User: The target is the carboxymuconolactone decarboxylase-like domain-containing protein from Natronolimnobius sp. AArcel1.

Target sequence: MNTELWTETGLTSQESECVILAIARAMDFDYQWHDHVIAARERAGLSRDTILAISREETDAIDEPNRSLVEYAFEFVETAGNISEKTHERIASEYSDNTIAGLAILAGYYVSMVHILRVLDIRLEEEFVGWELENYNS

Starting nanobody, numbered sequentially: QVQLVETGGGLVQPGGSLKLSCAASGSIPSNIDMGWYRQAPGKQRELVATMFDEDGSYSEDSVKGRFTISRDNAKNTVYLQMNSLKPEDTAVYYCNAWLSNIFPFDYWGQGTQVTVSS

Co-folded model of the target and the binder:
Amino acid sequence: MNTELWTETGLTSQESECVILAIARAMDFDYQWHDHVIAARERAGLSRDTILAISREETDAIDEPNRSLVEYAFEFVETAGNISEKTHERIASEYSDNTIAGLAILAGYYVSMVHILRVLDIRLEEEFVGWELENYNS
Amino acid sequence: QVQLVETGGGLVQPGGSLKLSCAASGSIPSNIDMGWYRQAPGKQRELVATMFDEDGSYSEDSVKGRFTISRDNAKNTVYLQMNSLKPEDTAVYYCNAWLSNIFPFDYWGQGTQVTVSS
């Protein structure tokens, strides 16, 4: 696998974190949610309101293009990748074919990481930030 | 391979100024985020400031108004201008280059010591 191709997909860190957070929320995986809330806020600059909207699955409160990415990620988990034509067309109106391929692989990778880390019983070593950020003030 | 090289640290009196530089070399993604962290003795490493890909920045509350992050994309270099330095700013300052992805691009410099002391 050419890792340079995946790092050049065209997604920003905010866009990627939206997908990753949506996957973690849809699969109720606290480890991934925790690490990526911190990364999204402190490294990518994703707003607290957007993270809360992802947590509550209130996608109408999220601005484009992040809304379409979050909706894609939720659908990806729910349908096991059987993305509807409507959802695909929304993504395709914003992103190149190369980025669409990278998006699918990003989503699949983070779904697989949920499964792997759960099987290996990998646990947080610090207090969970909370699904609504109740233990996280940034 | 990516290397991050910090320069500009040193000893300065309270109220003084320093400018840190971090030059990144190697295969660097075009939309990389770059930033500065610091670690005081016996404390956890903490974020100081981040320069986002799309002309945004974040600064920790304790340094707002005193520290300014800036970036020269042509040189893959990020700067931290530190003014009105206080003894509590004493720490090793680390440069970081980061992009959220399948295999996160997450590289750290060796660190540069900043000491604020009379």

All structures and binding outcomes here are computed from models, not measured.

The first step swaps the binder's F52→V in CDR2 and S100→N in CDR3. Neither has known contacts, since the starting design has no reliable pose. Is this version predicted to bind better?

Advisor: No, it is predicted to be a poorer binder. Its placement stays uncertain, so contacts offer no explanation.

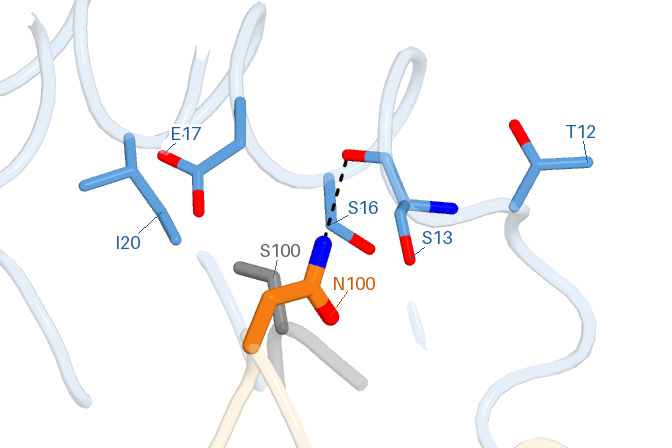
S100→N near target T12, S13, S16, E17 and I20, with the old side chain gray, the new one orange and target residues blue. Each close-up shows one of several predicted models, with close polar atoms joined by dashes; only those that persist from model to model count as bonds in the text.

User: In what direction, if any, does D106→W move predicted binding? This CDR3 aspartate has no established partner either.

Advisor: Downward. There is still no dependable pose to interpret, and the starting design remains the parent sequence.

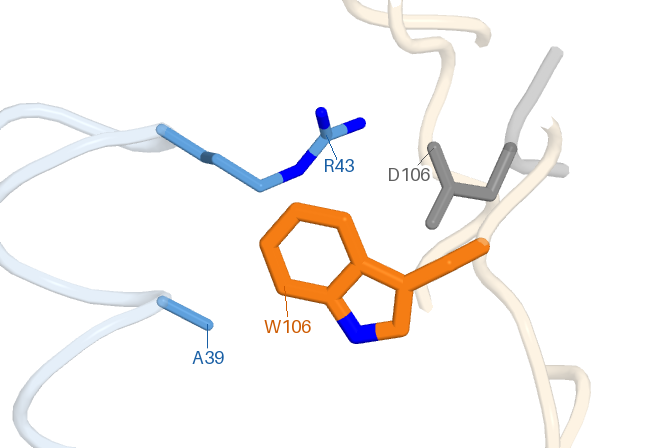
D106→W near target A39 and R43.

User: Do F52→Y and W98→Y, in CDR2 and CDR3 of that same unplaced binder, sacrifice binding strength?

Advisor: No, predicted strength improves, and a credible pose emerges. Y52 rests against target A44 and G45, and Y98 against target S13 and R43. Tyrosine offers a flat ring with a polar tip, which may suit this partly polar surface, though neither swap can be credited alone. Both enter the parent sequence.

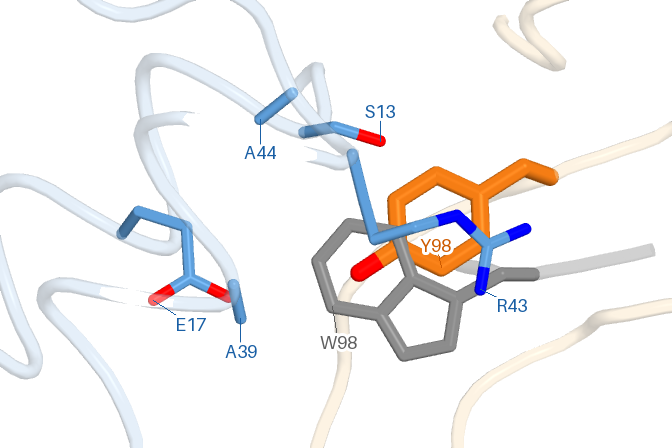
W98→Y near target S13, E17, A39, R43 and A44.

User: N101 in CDR3 touches target T7 and hydrogen-bonds to its backbone. Is complex formation favored or disfavored by N101→G?

Advisor: Favored, in the prediction, so G101 is kept. Its backbone bonds to target Y110, while the backbone bond from binder S100 to target S16 disappears. Glycine's flexibility probably lets the loop settle into a better fit.

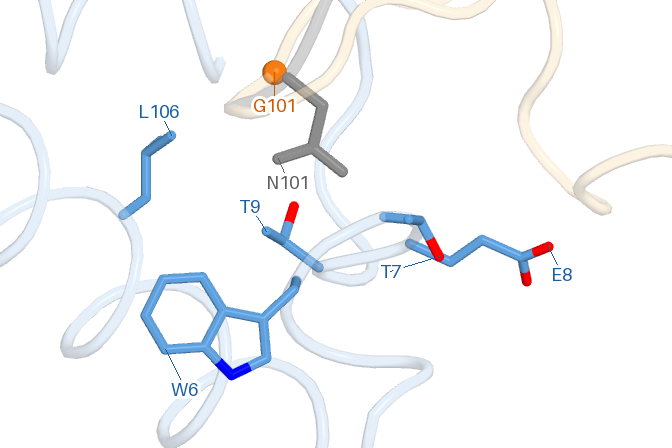
N101→G near target W6, T7, E8, T9 and L106.

User: Y52 lies against target A44 and G45. What does Y52→V do to the interaction?

Advisor: It is predicted to loosen it. Valine reaches only G45, and seems too short to cover the patch as the ring does. Y52 stays.

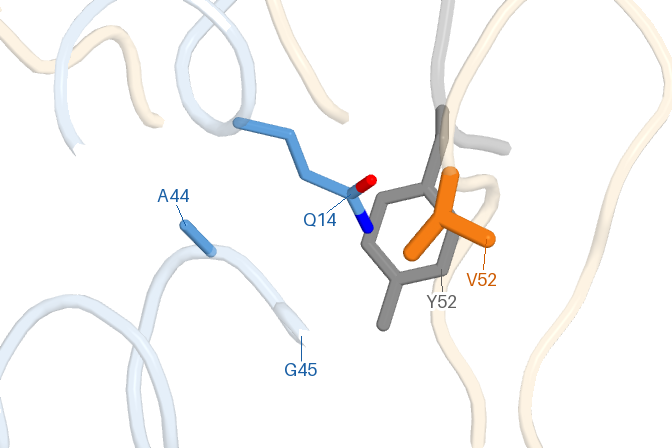
Y52→V near target Q14, A44 and G45.

User: D106 now forms a salt bridge with target R43. Is the D106→Y version a better binder than the parent sequence?

Advisor: No, it is predicted to be far poorer, and the pose becomes unreliable. Tyrosine cannot supply the negative charge that likely anchors the binder to R43, so D106 stays.

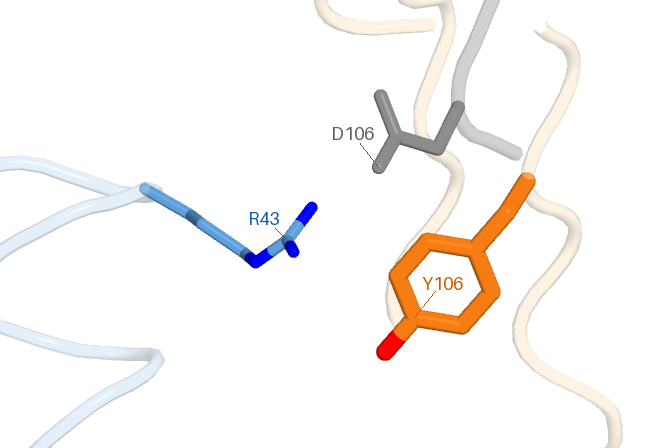
D106→Y near target R43.

User: P29 in CDR1 touches target E8, and I102 in CDR3 nestles among target W6, I105, L106 and Y109. Which way do P29→M and I102→L move binding?

Advisor: Downward, by prediction, so neither is kept. M29 still meets E8, but L102 retains only Y109, and binder N31 loses its bond to the backbone of target G10. Isoleucine's branching may fit this hydrophobic patch better, although the proline swap could also contribute.

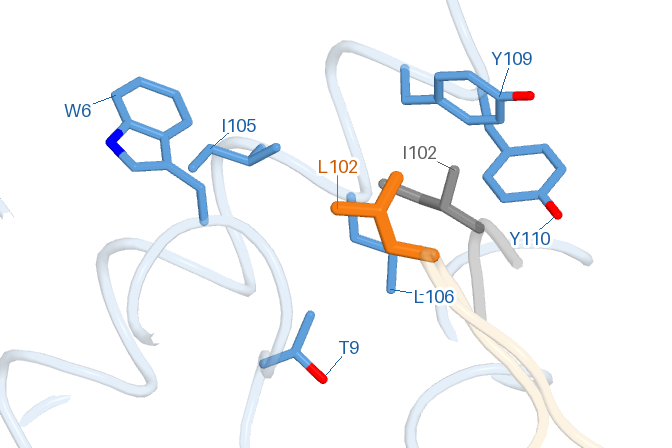
I102→L near target W6, T9, I105, L106, Y109 and Y110.

User: N31 in CDR1 hydrogen-bonds to the backbone of target G10. Does N31→K sacrifice binding strength?

Advisor: No, modeled strength improves, and K31 joins the parent sequence. It lies along target G10, L11 and T12. No salt bridge appears, so the gain plausibly comes from the long side chain covering more of this loop.

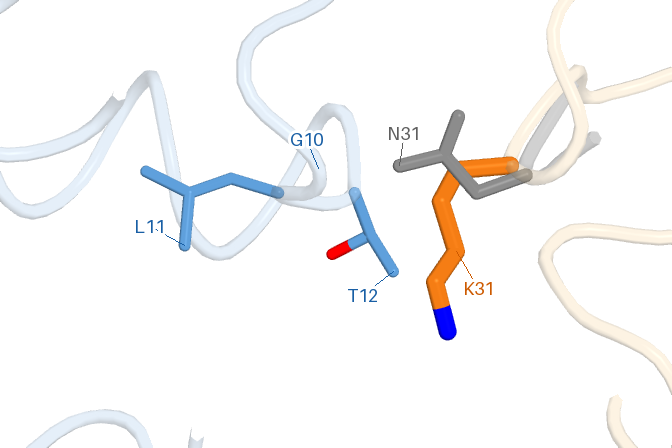
N31→K near target G10, L11 and T12.

User: Y58 in CDR2 has no lasting contact with the target. Does Y58→K favor or disfavor the complex?

Advisor: Neither; predicted formation is about the same. Lysine finds no steady partner either, suggesting that this position lies outside the working interface. Y58 stays.

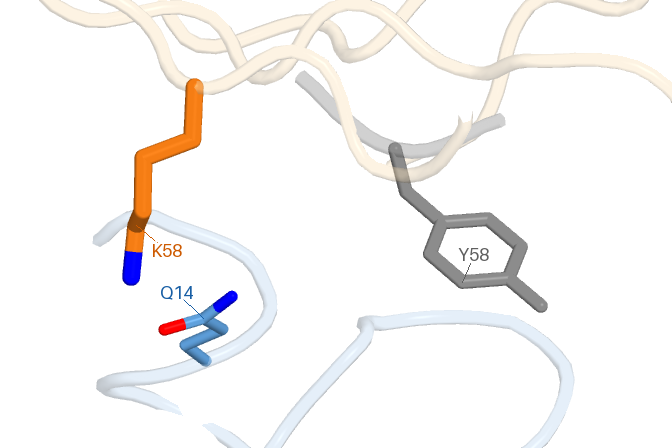
Y58→K near target Q14, with the old binder laid onto the new pose.

User: D53, also in CDR2, likewise lacks a steady partner. What does D53→S do to the interaction?

Advisor: It tightens the modeled interaction and is carried forward. S53 only grazes target T12, but neighboring binder E54 now settles against that threonine. Removing a charge from the acidic run of binder D53, E54 and D55 may ease the loop's approach to an acid-rich target.

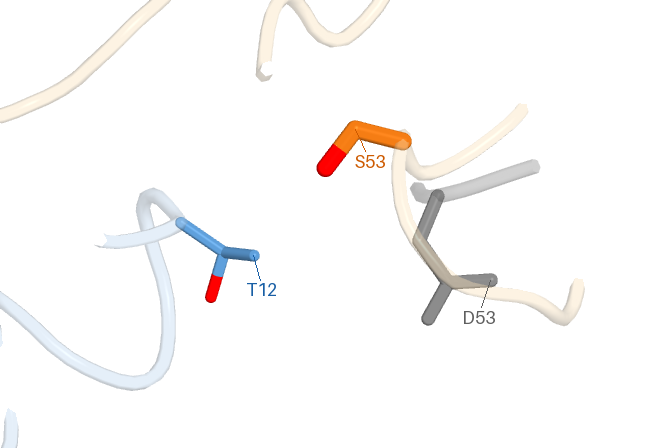
D53→S near target T12.

User: Neither I28 in CDR1 nor F105 in CDR3 touches the target consistently. Do I28→V and F105→L make a better binder?

Advisor: Yes, it is predicted to be better, and both are kept. V28 still has no regular contact, and L105 just brushes target T7. Elsewhere, binder D55 meets target Q14, while binder E54 comes near the like-charged target E15. The smaller side chains may let the loops shift, but the contacts do not clearly explain the gain.

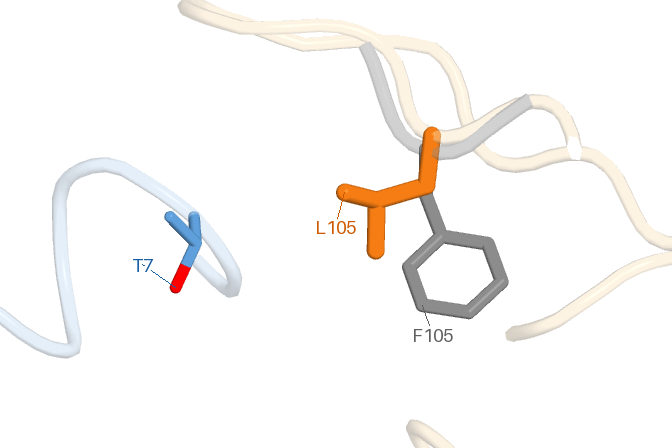
F105→L near target T7.

User: The backbone of S30 in CDR1 bonds to target E8, and Y98 leans on target S13 and R43. Where do S30→D and Y98→R send binding?

Advisor: Sharply downward in the prediction, with no trustworthy pose left. Each swap could put like charges together, D30 by target E8 and R98 by target R43. Either or both may be responsible, and both are dropped.

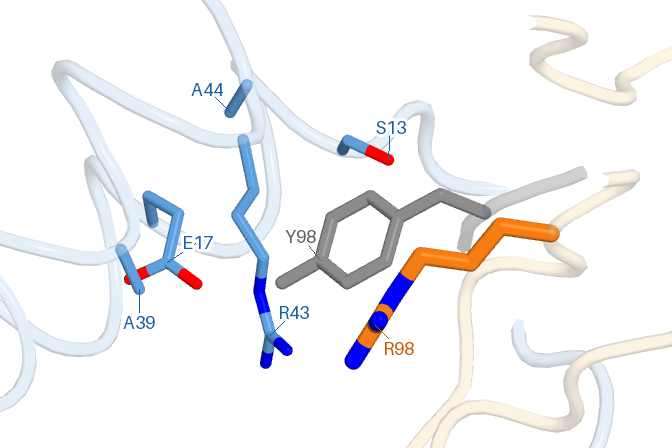
Y98→R near target S13, E17, A39, R43 and A44.

User: P29 touches target E8, while E54 rests on target T12, close to E15. Do P29→W and E54→D sacrifice strength?

Advisor: Yes, predicted strength is sacrificed. W29 keeps the E8 contact and adds a hydrogen bond to it, but D54 has no steady partner, and binder D55 leaves target Q14. Aspartate may be too short, or losing proline may relax CDR1 unhelpfully. The parent sequence is unchanged.

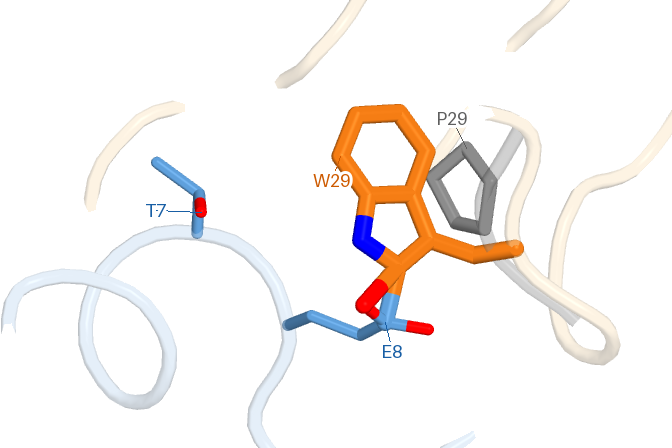
P29→W near target T7 and E8.

User: D55 touches target Q14. S100 sits against target S13 and E17, bonding to S13 through its backbone and to E17 through its side chain. Do D55→G and S100→A favor or disfavor the complex?

Advisor: Neither; the prediction is about level, and they are not adopted. A100 keeps the packing and backbone bond, losing only the bond to E17. G55 loses its contact, but binder E54 takes over at Q14 and moves away from target E15. The serine hydroxyl looks dispensable, unless that rearrangement offsets its loss.

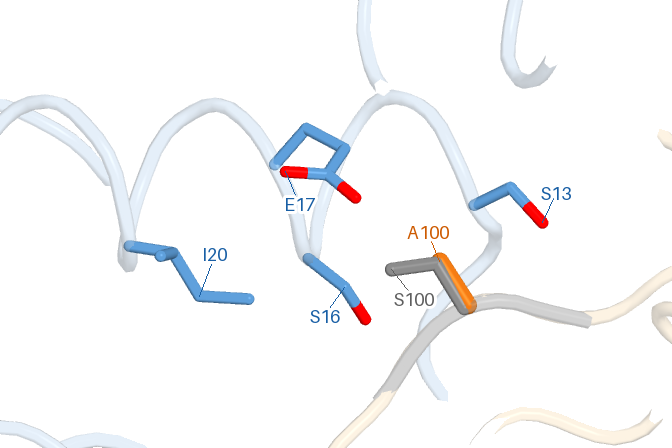
S100→A near target S13, S16, E17 and I20.

User: L99 in CDR3 lightly brushes target T7, L11, T12 and S13. What does L99→N do to the interaction?

Advisor: The modeled interaction loosens, so L99 stays. N99 bonds to the backbone of target L11, and binder K31 to that of G10, but binder Y98 loses target S13. Leucine may fill space and support its neighbor in a way the new bonds cannot repay.

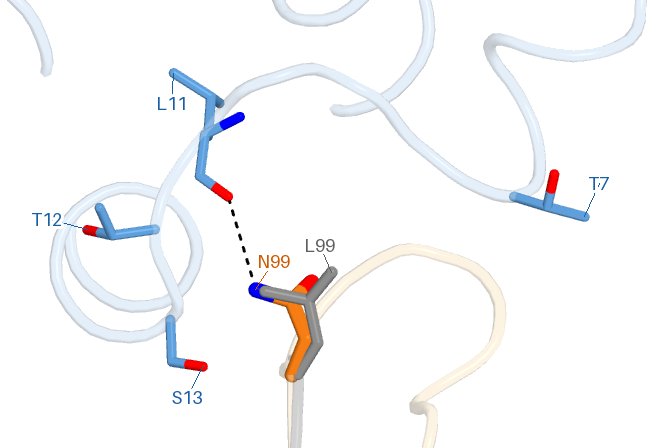
L99→N near target T7, L11, T12 and S13.

User: In the current parent sequence, D106 pairs with target R43. Is the D106→W version a better binder here?

Advisor: No, it is predicted to be much poorer and is set aside. Tryptophan lies against R43, but the salt bridge is gone. Binder E54 also shifts away from target E15, bonding to T12 and replacing binder D55 at Q14. As with tyrosine, an aromatic ring seems a poor substitute for the charge.

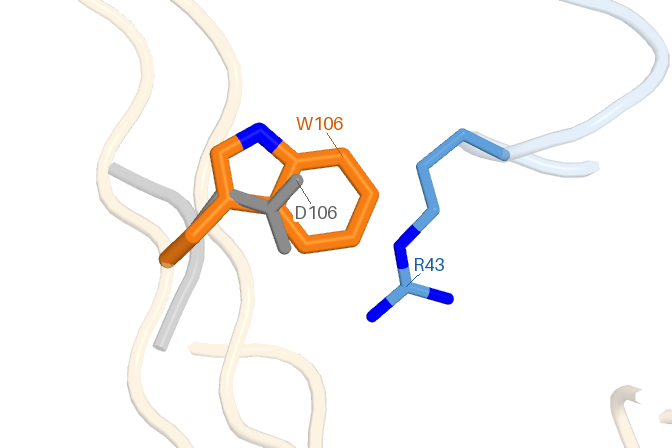
D106→W near target R43.

User: Y52 covers target A44 and G45, and E54 sits on target T12 near E15. In what direction do Y52→S and E54→N move binding?

Advisor: Steeply downward, by prediction, so neither is kept. S52 only skims target Q14 and A44, and N54 scarcely reaches Q14. Binder L47 and Y58 pick up target E42 and R41, while P29 and S30 lose target E8 and K31 loses target L11. The binder appears to tilt away on its CDR1 side. Losing the ring would fit the Y52→V result, but the two swaps cannot be separated.

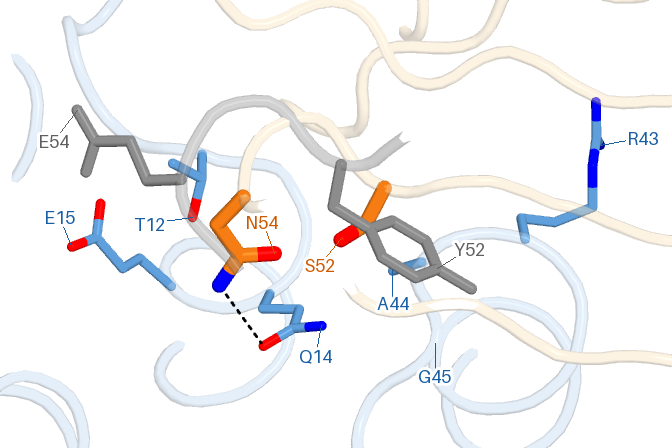
Y52→S and E54→N near target T12, Q14, E15, R43, A44 and G45.

User: Which design is best overall, and what does this target want from a binder?

Advisor: The best carries I28→V, N31→K, F52→Y, D53→S, W98→Y, N101→G and F105→L. It has a confident modeled interface and is predicted to bind far better than the start.

Its sequence is: QVQLVETGGGLVQPGGSLKLSCAASGSVPSKIDMGWYRQAPGKQRELVATMYSEDGSYSEDSVKGRFTISRDNAKNTVYLQMNSLKPEDTAVYYCNAYLSGIFPLDYWGQGTQVTVSS

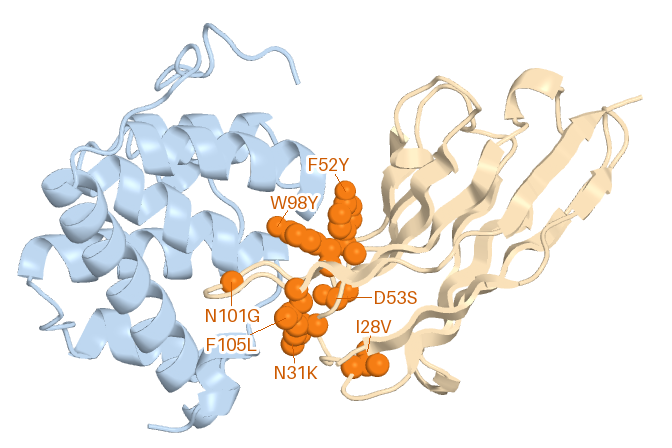
The whole final complex, with the target pale blue, the binder pale orange and side chains that differ from the start as orange spheres.

The predictions favor a negative charge at binder position 106 to pair with target R43, which also takes hydrogen bonds from binder Y37 and N96 and packs against Y98. Beside it, they favor tyrosine at 52 to cover target A44 and G45.

In CDR3, they favor leucine at 99, a small residue at 100 and glycine at 101, whose backbone reaches target Y110. Binder I102 fits the hydrophobic patch of target W6, I105, L106 and Y109, with F103 also against W6.

Along target E8 to Q14, the favored design uses P29 and S30 at E8, a long lysine at 31, D33 bonding to S13, and a small neutral residue at 53 beside E54 on T12. Binder positions 55 and 58 appear more tolerant.

The predictions argue against aromatics at 106, small side chains at 52 and asparagine at 99. On the weaker evidence of paired swaps, they also discourage reshaping I102, replacing P29, shortening E54, and placing like charges by target E8 or R43. Extra hydrogen bonds alone do not ensure better predicted binding when packing is lost.